# Side-chain swaps in a minibinder against a DUF7793 domain

The surface covered by the binder was a largely helical face of the DUF7793 domain-containing protein from Parvicella tangerina, bordered by loops and a short stretch of strand. Structures and binding effects alike were computed rather than measured, and they may be mistaken.

Target sequence: MGSEAVIKTVIWEDIIKIHVYPDHIFVLSSANAELVEDHTFEFEELKRLHAFMMELSEGHPLRLVTDTRDVYVKVSTTALKQIAKDDDMNATKIAEALVTTSLPNRLWINFYLNIARPKVPAKAFSNLEKAFEWLRSKNGIKDLSTSRTGTHM

Starting binder: GITVTYDEEEQSIEARAPNLVSSSDDLVVTVAVDEESEDGSRLDISPGVTRDQLADMWIAAREYYEANF

Folding the sequences together gives this model.
């Protein structure tokens, strides 16, 4: 249980709750367990969700938490593979943590981490506070003085 | 085939498949709750399981769970 206050809370399409914390930490959780458990997430909608989070972050890469406690989340196998390999999403995630306390969610989380293998640091946790500690330890600071802006050389 | 066993008492899911390379032992993948580990789970993969087999076994376990629970 972090002592930090949530900066912003947004409900995305009635199904996902997004909590924004300092250091661009975004926590995704169920906004409605019945809707989440009746829904299978596919790549295109997860890509839309990611784009929406990038708008909230004003373009800053994310420290992403997917919190699956208290709900079974269905994500298609194809979507897991696509997310893991999508260059745009990977370029905008510093790291991602997946939090679960349920055995069934571990099946797709383990598939994601060990088979699909995202290109960014990714790790599973049973505790949200430990996920925050791990995410803050990840320095994914891209050089924002890019070659385009490197003219101040 | 892949046979899936969900053991609620032991808090584990096991997927078992024939070992087509070695006839001596089945290939077994087990995911279990482990509250002492950082991610709260333990993953046991028997020797000889390839990445493709692991993927198939986990997909089968997810399908079993979704069909029965």
């Amino acid at each position: 249980m972090g002592s930090e206050a949530v900066i912003k809370t947004v409900i995305w399409e009635d199904i996902i709750k997004i909590h924004v914390y300092p250091d661009h930490i975004f926590v995704l959780s169920s906004a409605n367990a019945e809707l989440v458990e009746d829904h299978t997430f596919e790549f295109e909608e997860l890509k839309r969700l990611h784009a929406f989070m990038m708008e909230l972050s004003e373009g800053h890469p994310l420290r992403l938490v997917t919190d699956t406690r208290d709900v079974y989340v269905k994500v298609s196998t194809t979507a897991l593979k696509q997310i893991a390999k999508d260059d745009d999403m990977n370029a905008t995630k510093i790291a991602e943590a997946l939090v679960t306390t349920s055995l069934p969610n571990r099946l797709w989380i383990n598939f994601y981490l060990n088979i699909a293998r995202p290109k960014v640091p990714a790790k599973a946790f049973s505790n949200l506070e430990k996920a925050f500690e791990w995410l803050r330890s990840k320095n994914g600071i891209k050089d924002l003085s890019t070659s385009r802006t490197g003219t101040h050389m | 085939g892949i046979t899936v066993t969900y053991d609620e008492e032991e808090q584990s899911i096991e997927a078992r498949a024939p070992n087509l390379v070695s006839s001596s032992d089945d290939l077994v993948v087990t995911v279990a709750v482990d509250e002492e580990s950082e991610d709260g789970s333990r993953l046991d993969i028997s020797p000889g399981v390839t990445r493709d087999q692991l993927a198939d076994m986990w997909i089968a376990a997810r399908e079993y769970y979704e069909a029965n629970f």

The 69-residue binder met this face with its strands, a loop and a helix. Each mutant carried one swap and was compared with the template, the best design up to that point. Below, residues numbered up to 69 are the binder's, and all higher numbers are the target's.

## 1. R51H

Next to the template, the R51H mutant was predicted to bind worse. Arg51, on the binder's helix, had hydrogen-bonded to the backbone of target Ile115 while lying against the similarly charged Arg117. Histidine kept the bond and removed that pairing, but binder Trp58 lost touch with Asn114 and Ile115. These losses may have outweighed any electrostatic relief.

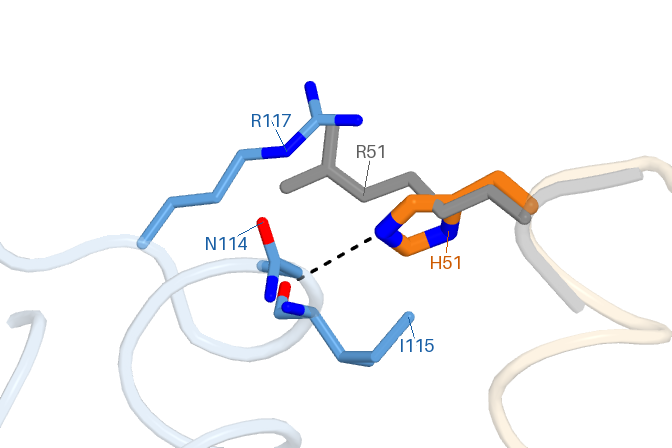
R51H near target Asn114, Ile115 and Arg117, with the old side chain in gray, the new one in orange and target residues in blue. The close-ups each come from a single predicted structure, whose polar contacts are dashed; the text counts only contacts that most of the models share.

## 2. R62I

With R62I, modelled association was strongly disfavored relative to the template. From the helix, Arg62 had hydrogen-bonded to target Thr77 and the Val75 backbone while resting against Leu107 and Trp108. Isoleucine lacks both the reach and the hydrogen-bond donors, which may explain why no reliable binding arrangement emerged.

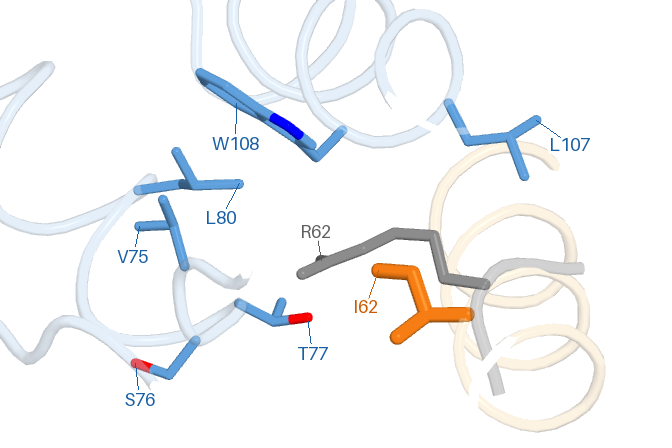
R62I laid onto the earlier pose, among target Val75, Ser76, Thr77, Leu80, Leu107 and Trp108.

## 3. E38F

Given E38F, the binder was expected to bind much worse. Glu38, in the loop, had formed a salt bridge with target Lys123, touched Phe125 and shared a backbone hydrogen bond with Ser126. The mutant could not be placed with confidence, suggesting that an uncharged ring suited this polar edge poorly.

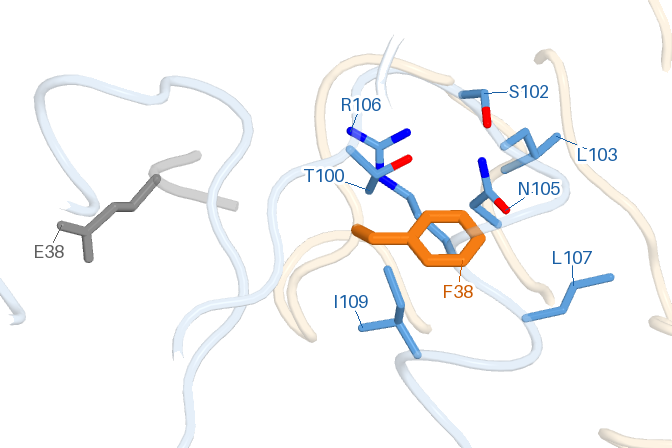
E38F laid onto the earlier pose, near target Thr100, Ser102, Leu103, Asn105, Arg106, Leu107 and Ile109.

## 4. D39A

After D39A, predicted binding was far tighter. Loop residue Asp39 had touched target Ala124 and made a backbone hydrogen bond with Arg106, whereas alanine only grazed Lys123. The binder shifted: Tyr6 gained Pro104 and Leu107 and Gln11 reached Leu103, while Ile13 and Val33 left Leu103 and the Glu38 salt bridge broke. The benefit therefore seemed to lie in removing the aspartate, since alanine itself contributed little contact. This mutant became the template.

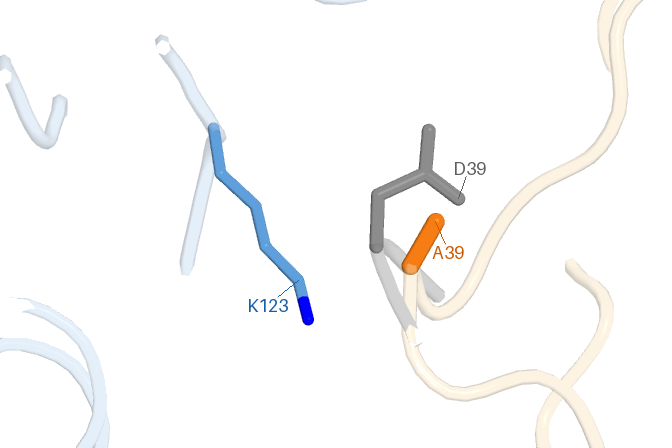
D39A beside target Lys123, with the old binder laid onto the new pose.

## 5. Q11D

Q11D sent computed binding sharply down from the new template. Gln11, on the second strand, had leaned against target Leu103, which the shorter aspartate scarcely reached. The pose moved, separating Tyr6 from Pro104 and Leu107 and Ala15 from Phe111. A charged group was plausibly a poor neighbor for the leucine.

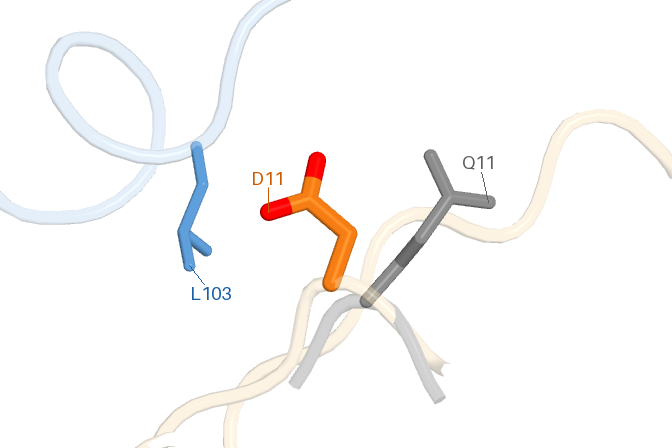
Q11D beside target Leu103, with the old binder laid onto the new pose.

## 6. I59R

Predicted affinity after I59R was greatly reduced. Ile59, on the helix, had rested against target Thr77; arginine gave up that contact and approached the positive Lys81. Binder Arg62 also lost Leu80. Giving up a compact nonpolar side chain was a likely cost, perhaps compounded by charge repulsion.

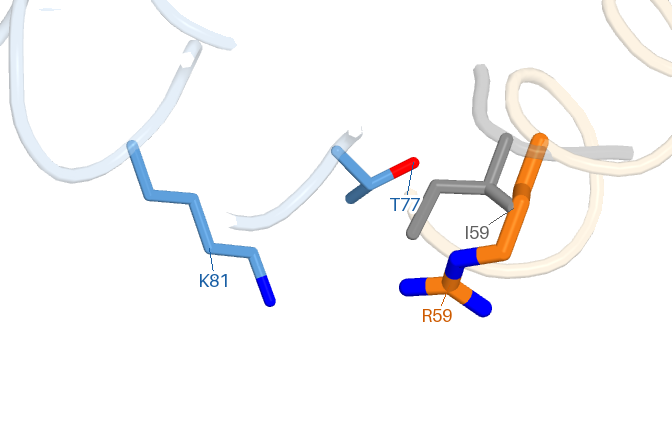
I59R near target Thr77 and Lys81.

## 7. Y6A

The Y6A mutant was predicted to bind far worse than the template. On the first strand, Tyr6 had covered target Leu103, Pro104 and Leu107, but alanine made no lasting contact. The binder shifted, and Ala15 and Val29 left Phe111. Although the Glu38 salt bridge returned, it apparently could not replace the ring's coverage of this hydrophobic patch.

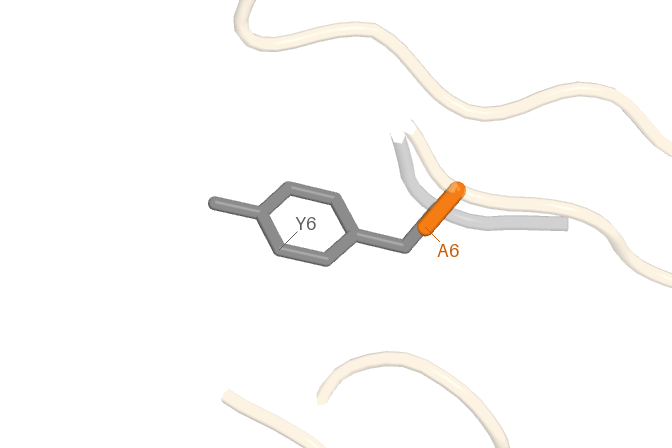
Y6A with the old binder laid onto the new pose and no target residue close enough to be drawn.

## 8. E66H

For the binder carrying E66H, computed association was heavily disfavored. Glu66, late in the helix, had touched and hydrogen-bonded to target Tyr72, and histidine did the same. The contacts did not explain the drop, though the lost negative charge may have mattered near Lys74.

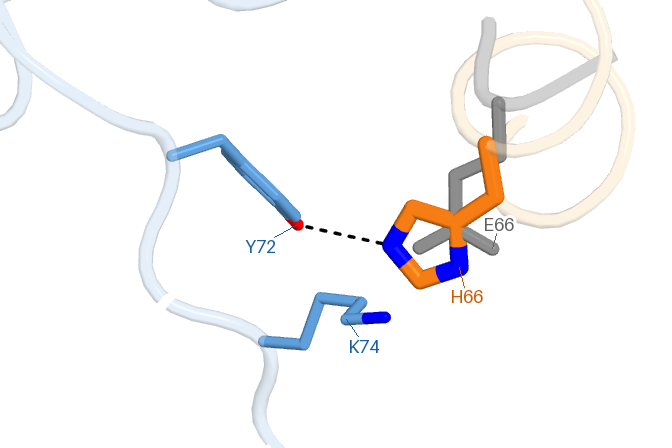
E66H near target Tyr72 and Lys74.

## 9. I59H

With I59H, the binder was expected to bind much more poorly. Histidine kept the isoleucine's contact with target Thr77, yet Arg62 again lost Leu80, and Trp58 gained Trp108. Merely touching Thr77 thus seemed insufficient; the shape or nonpolar character of isoleucine probably counted.

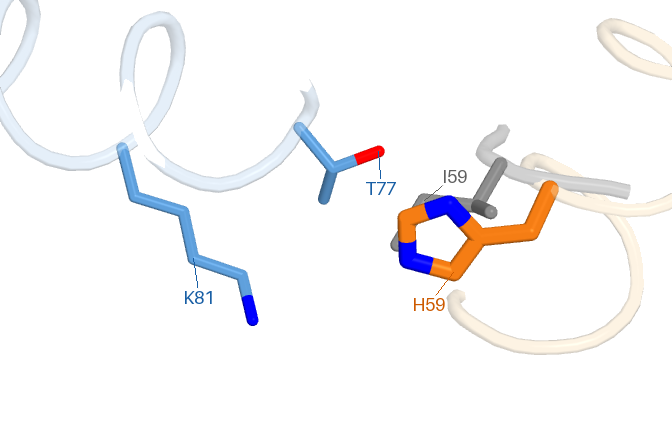
I59H near target Thr77 and Lys81.

## 10. V29A

After V29A, modelled binding was far looser. Val29, on the third strand, had lain against target Phe111, and the mutant yielded no trustworthy pose. Trimming valine may have removed useful hydrophobic contact or weakened the binder's own sheet, as alanine favors strands less.

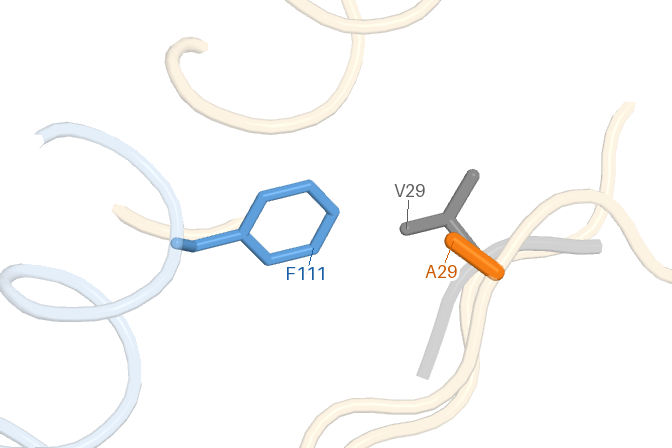
V29A laid onto the earlier pose, beside target Phe111.

## 11. I59E

I59E brought predicted binding steeply down. Glutamate retained the contact with target Thr77 and added both a hydrogen bond to it and a salt bridge with Lys81. Elsewhere, Met57 lost Phe111 and Trp58 lost Leu80. Since arginine, histidine and glutamate all fared badly, the position appeared to prefer a nonpolar side chain over even a complementary charge.

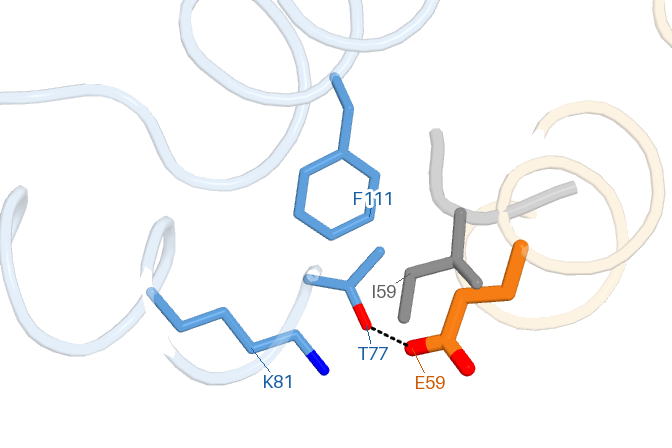
I59E near target Thr77, Lys81 and Phe111.

## 12. Y65F

Computed affinity after Y65F was much reduced. Tyr65, on the helix, had touched target Tyr72, Pro104, Asn105 and Trp108. Phenylalanine kept Pro104 and Trp108 and gained Leu107, but lost the polar Tyr72 and Asn105. The hydroxyl may have helped seat the ring between them, although it had no evident hydrogen bond to the target.

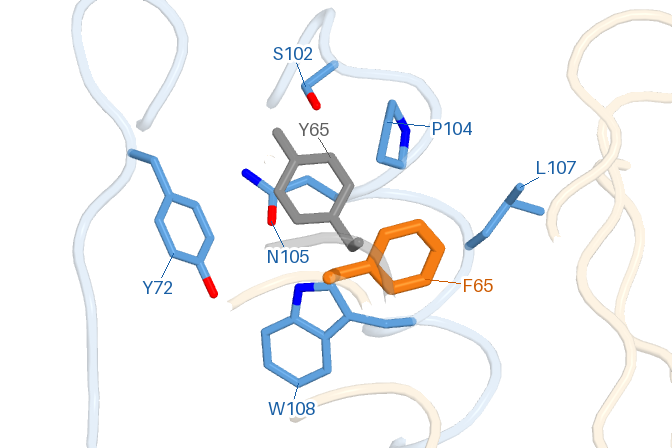
Y65F among target Tyr72, Ser102, Pro104, Asn105, Leu107 and Trp108.

## 13. W58L

Next to the template, the W58L mutant was predicted to bind better. Trp58, midway along the helix, had spanned target Leu80, Lys81, Phe111, Tyr112 and Ile115; leucine touched only Asn110 and Phe111. The binder moved back toward its starting arrangement. Ile13 regained Leu103, Val31 met Leu107 and the Glu38 salt bridge re-formed, while Tyr6 left Pro104 and Leu107 and Gln11 left Leu103. A smaller hydrophobic side chain may have let the surfaces settle together more comfortably. The template now carried D39A+W58L.

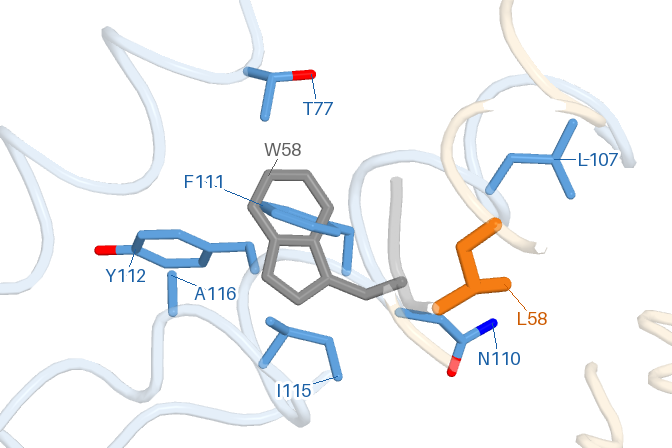
W58L among target Thr77, Leu107, Asn110, Phe111, Tyr112, Ile115 and Ala116.

## 14. L54M

With L54M, modelled association was strongly disfavored relative to this template. Leucine and methionine both touched target Ile115 from the helix, but the pose shifted, undoing the Ile13, Val31 and Glu38 gains that had accompanied W58L. Branched leucine may have held that arrangement better than the longer, more flexible methionine.

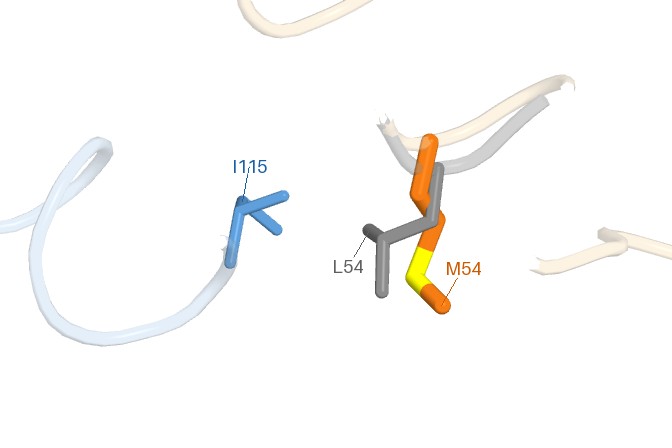
L54M beside target Ile115, with the old binder laid onto the new pose.

## 15. E66Q

Given E66Q, the binder was expected to bind worse. Glutamine preserved the hydrogen bond to target Tyr72 and the contacts with Tyr72 and Lys74. Because this swap removed the charge with little change of shape, it suggested, as E66H had, that a carboxylate near Lys74 was useful.

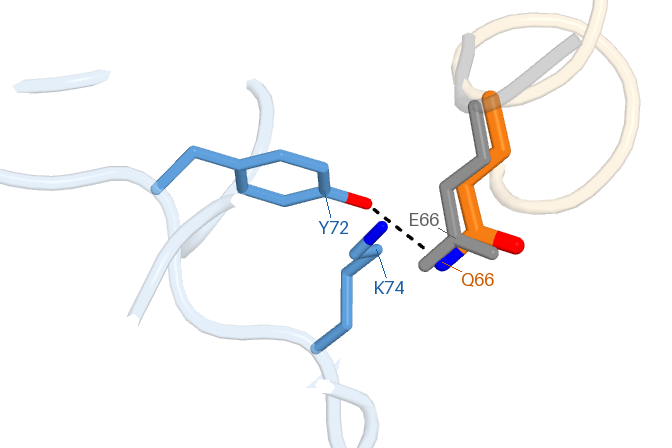
E66Q near target Tyr72 and Lys74.

## 16. E38W

After E38W, predicted binding was much looser. Tryptophan lay against target Phe125 and Ser126 but forfeited the Lys123 salt bridge and the backbone bond to Ser126. Ala39 also left Ala124, and Arg62 lost its bond to Thr77. As with phenylalanine, aromatic bulk seemed a poor substitute for glutamate in this loop.

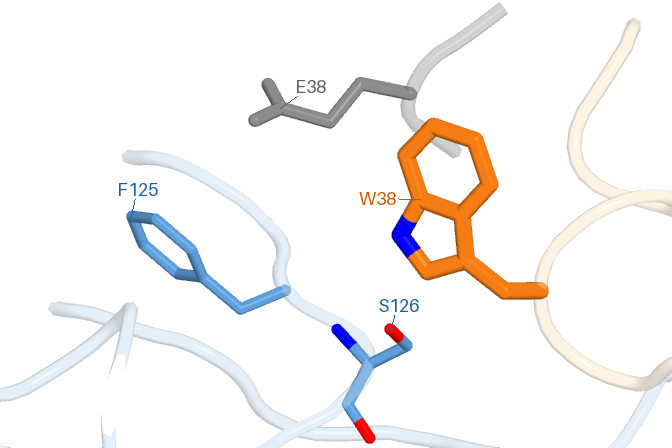
E38W near target Phe125 and Ser126, with the old binder laid onto the new pose.

## The resulting design and the target's preferences

The best design overall was D39A+W58L, predicted to bind far better than the starting binder, with a confidently modelled interface.

Final binder: GITVTYDEEEQSIEARAPNLVSSSDDLVVTVAVDEESEAGSRLDISPGVTRDQLADMLIAAREYYEANF

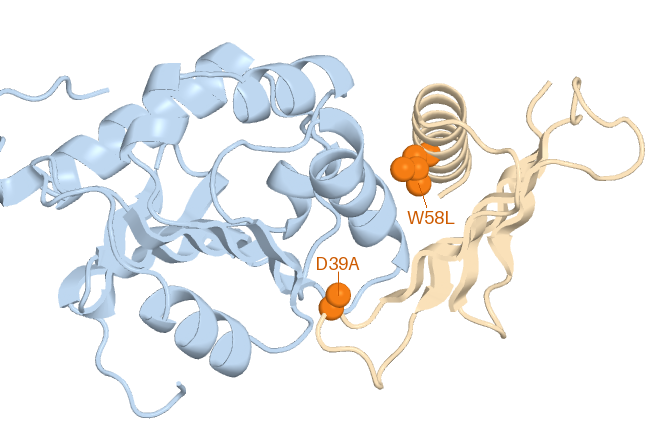
The whole final complex, with the target in pale blue, the binder in pale orange and the side chains that differ from the start as orange spheres.

The predictions favored hydrophobic coverage of the target's helical face. Binder Tyr6, Ile13, Val31 and Ala61 covered Leu103 and Leu107, while Leu54, Leu58 and Ile59 met Ile115, Phe111 and Thr77. Fit appeared to matter more than bulk, with leucine preferred to tryptophan at 58 and to methionine at 54. Gln11 and Val29 were favored in the shifted pose, though neither touched the target in the final one.

Around this center, the predictions favored Arg62 for bonds to Val75 and Thr77, Arg51 at the Ile115 backbone, Tyr65 beside Tyr72, and glutamates at 38 and 66 near Lys123 and Lys74. At 39, alanine was preferred to aspartate and, in the final design, still made the backbone bond to Arg106. The swaps to avoid, on these predictions, were polar or charged residues at 59, aromatics at 38, aspartate at 11, truncation at 6 or 29, and loss of the arginines at 51 and 62, the hydroxyl at 65 or the charge at 66.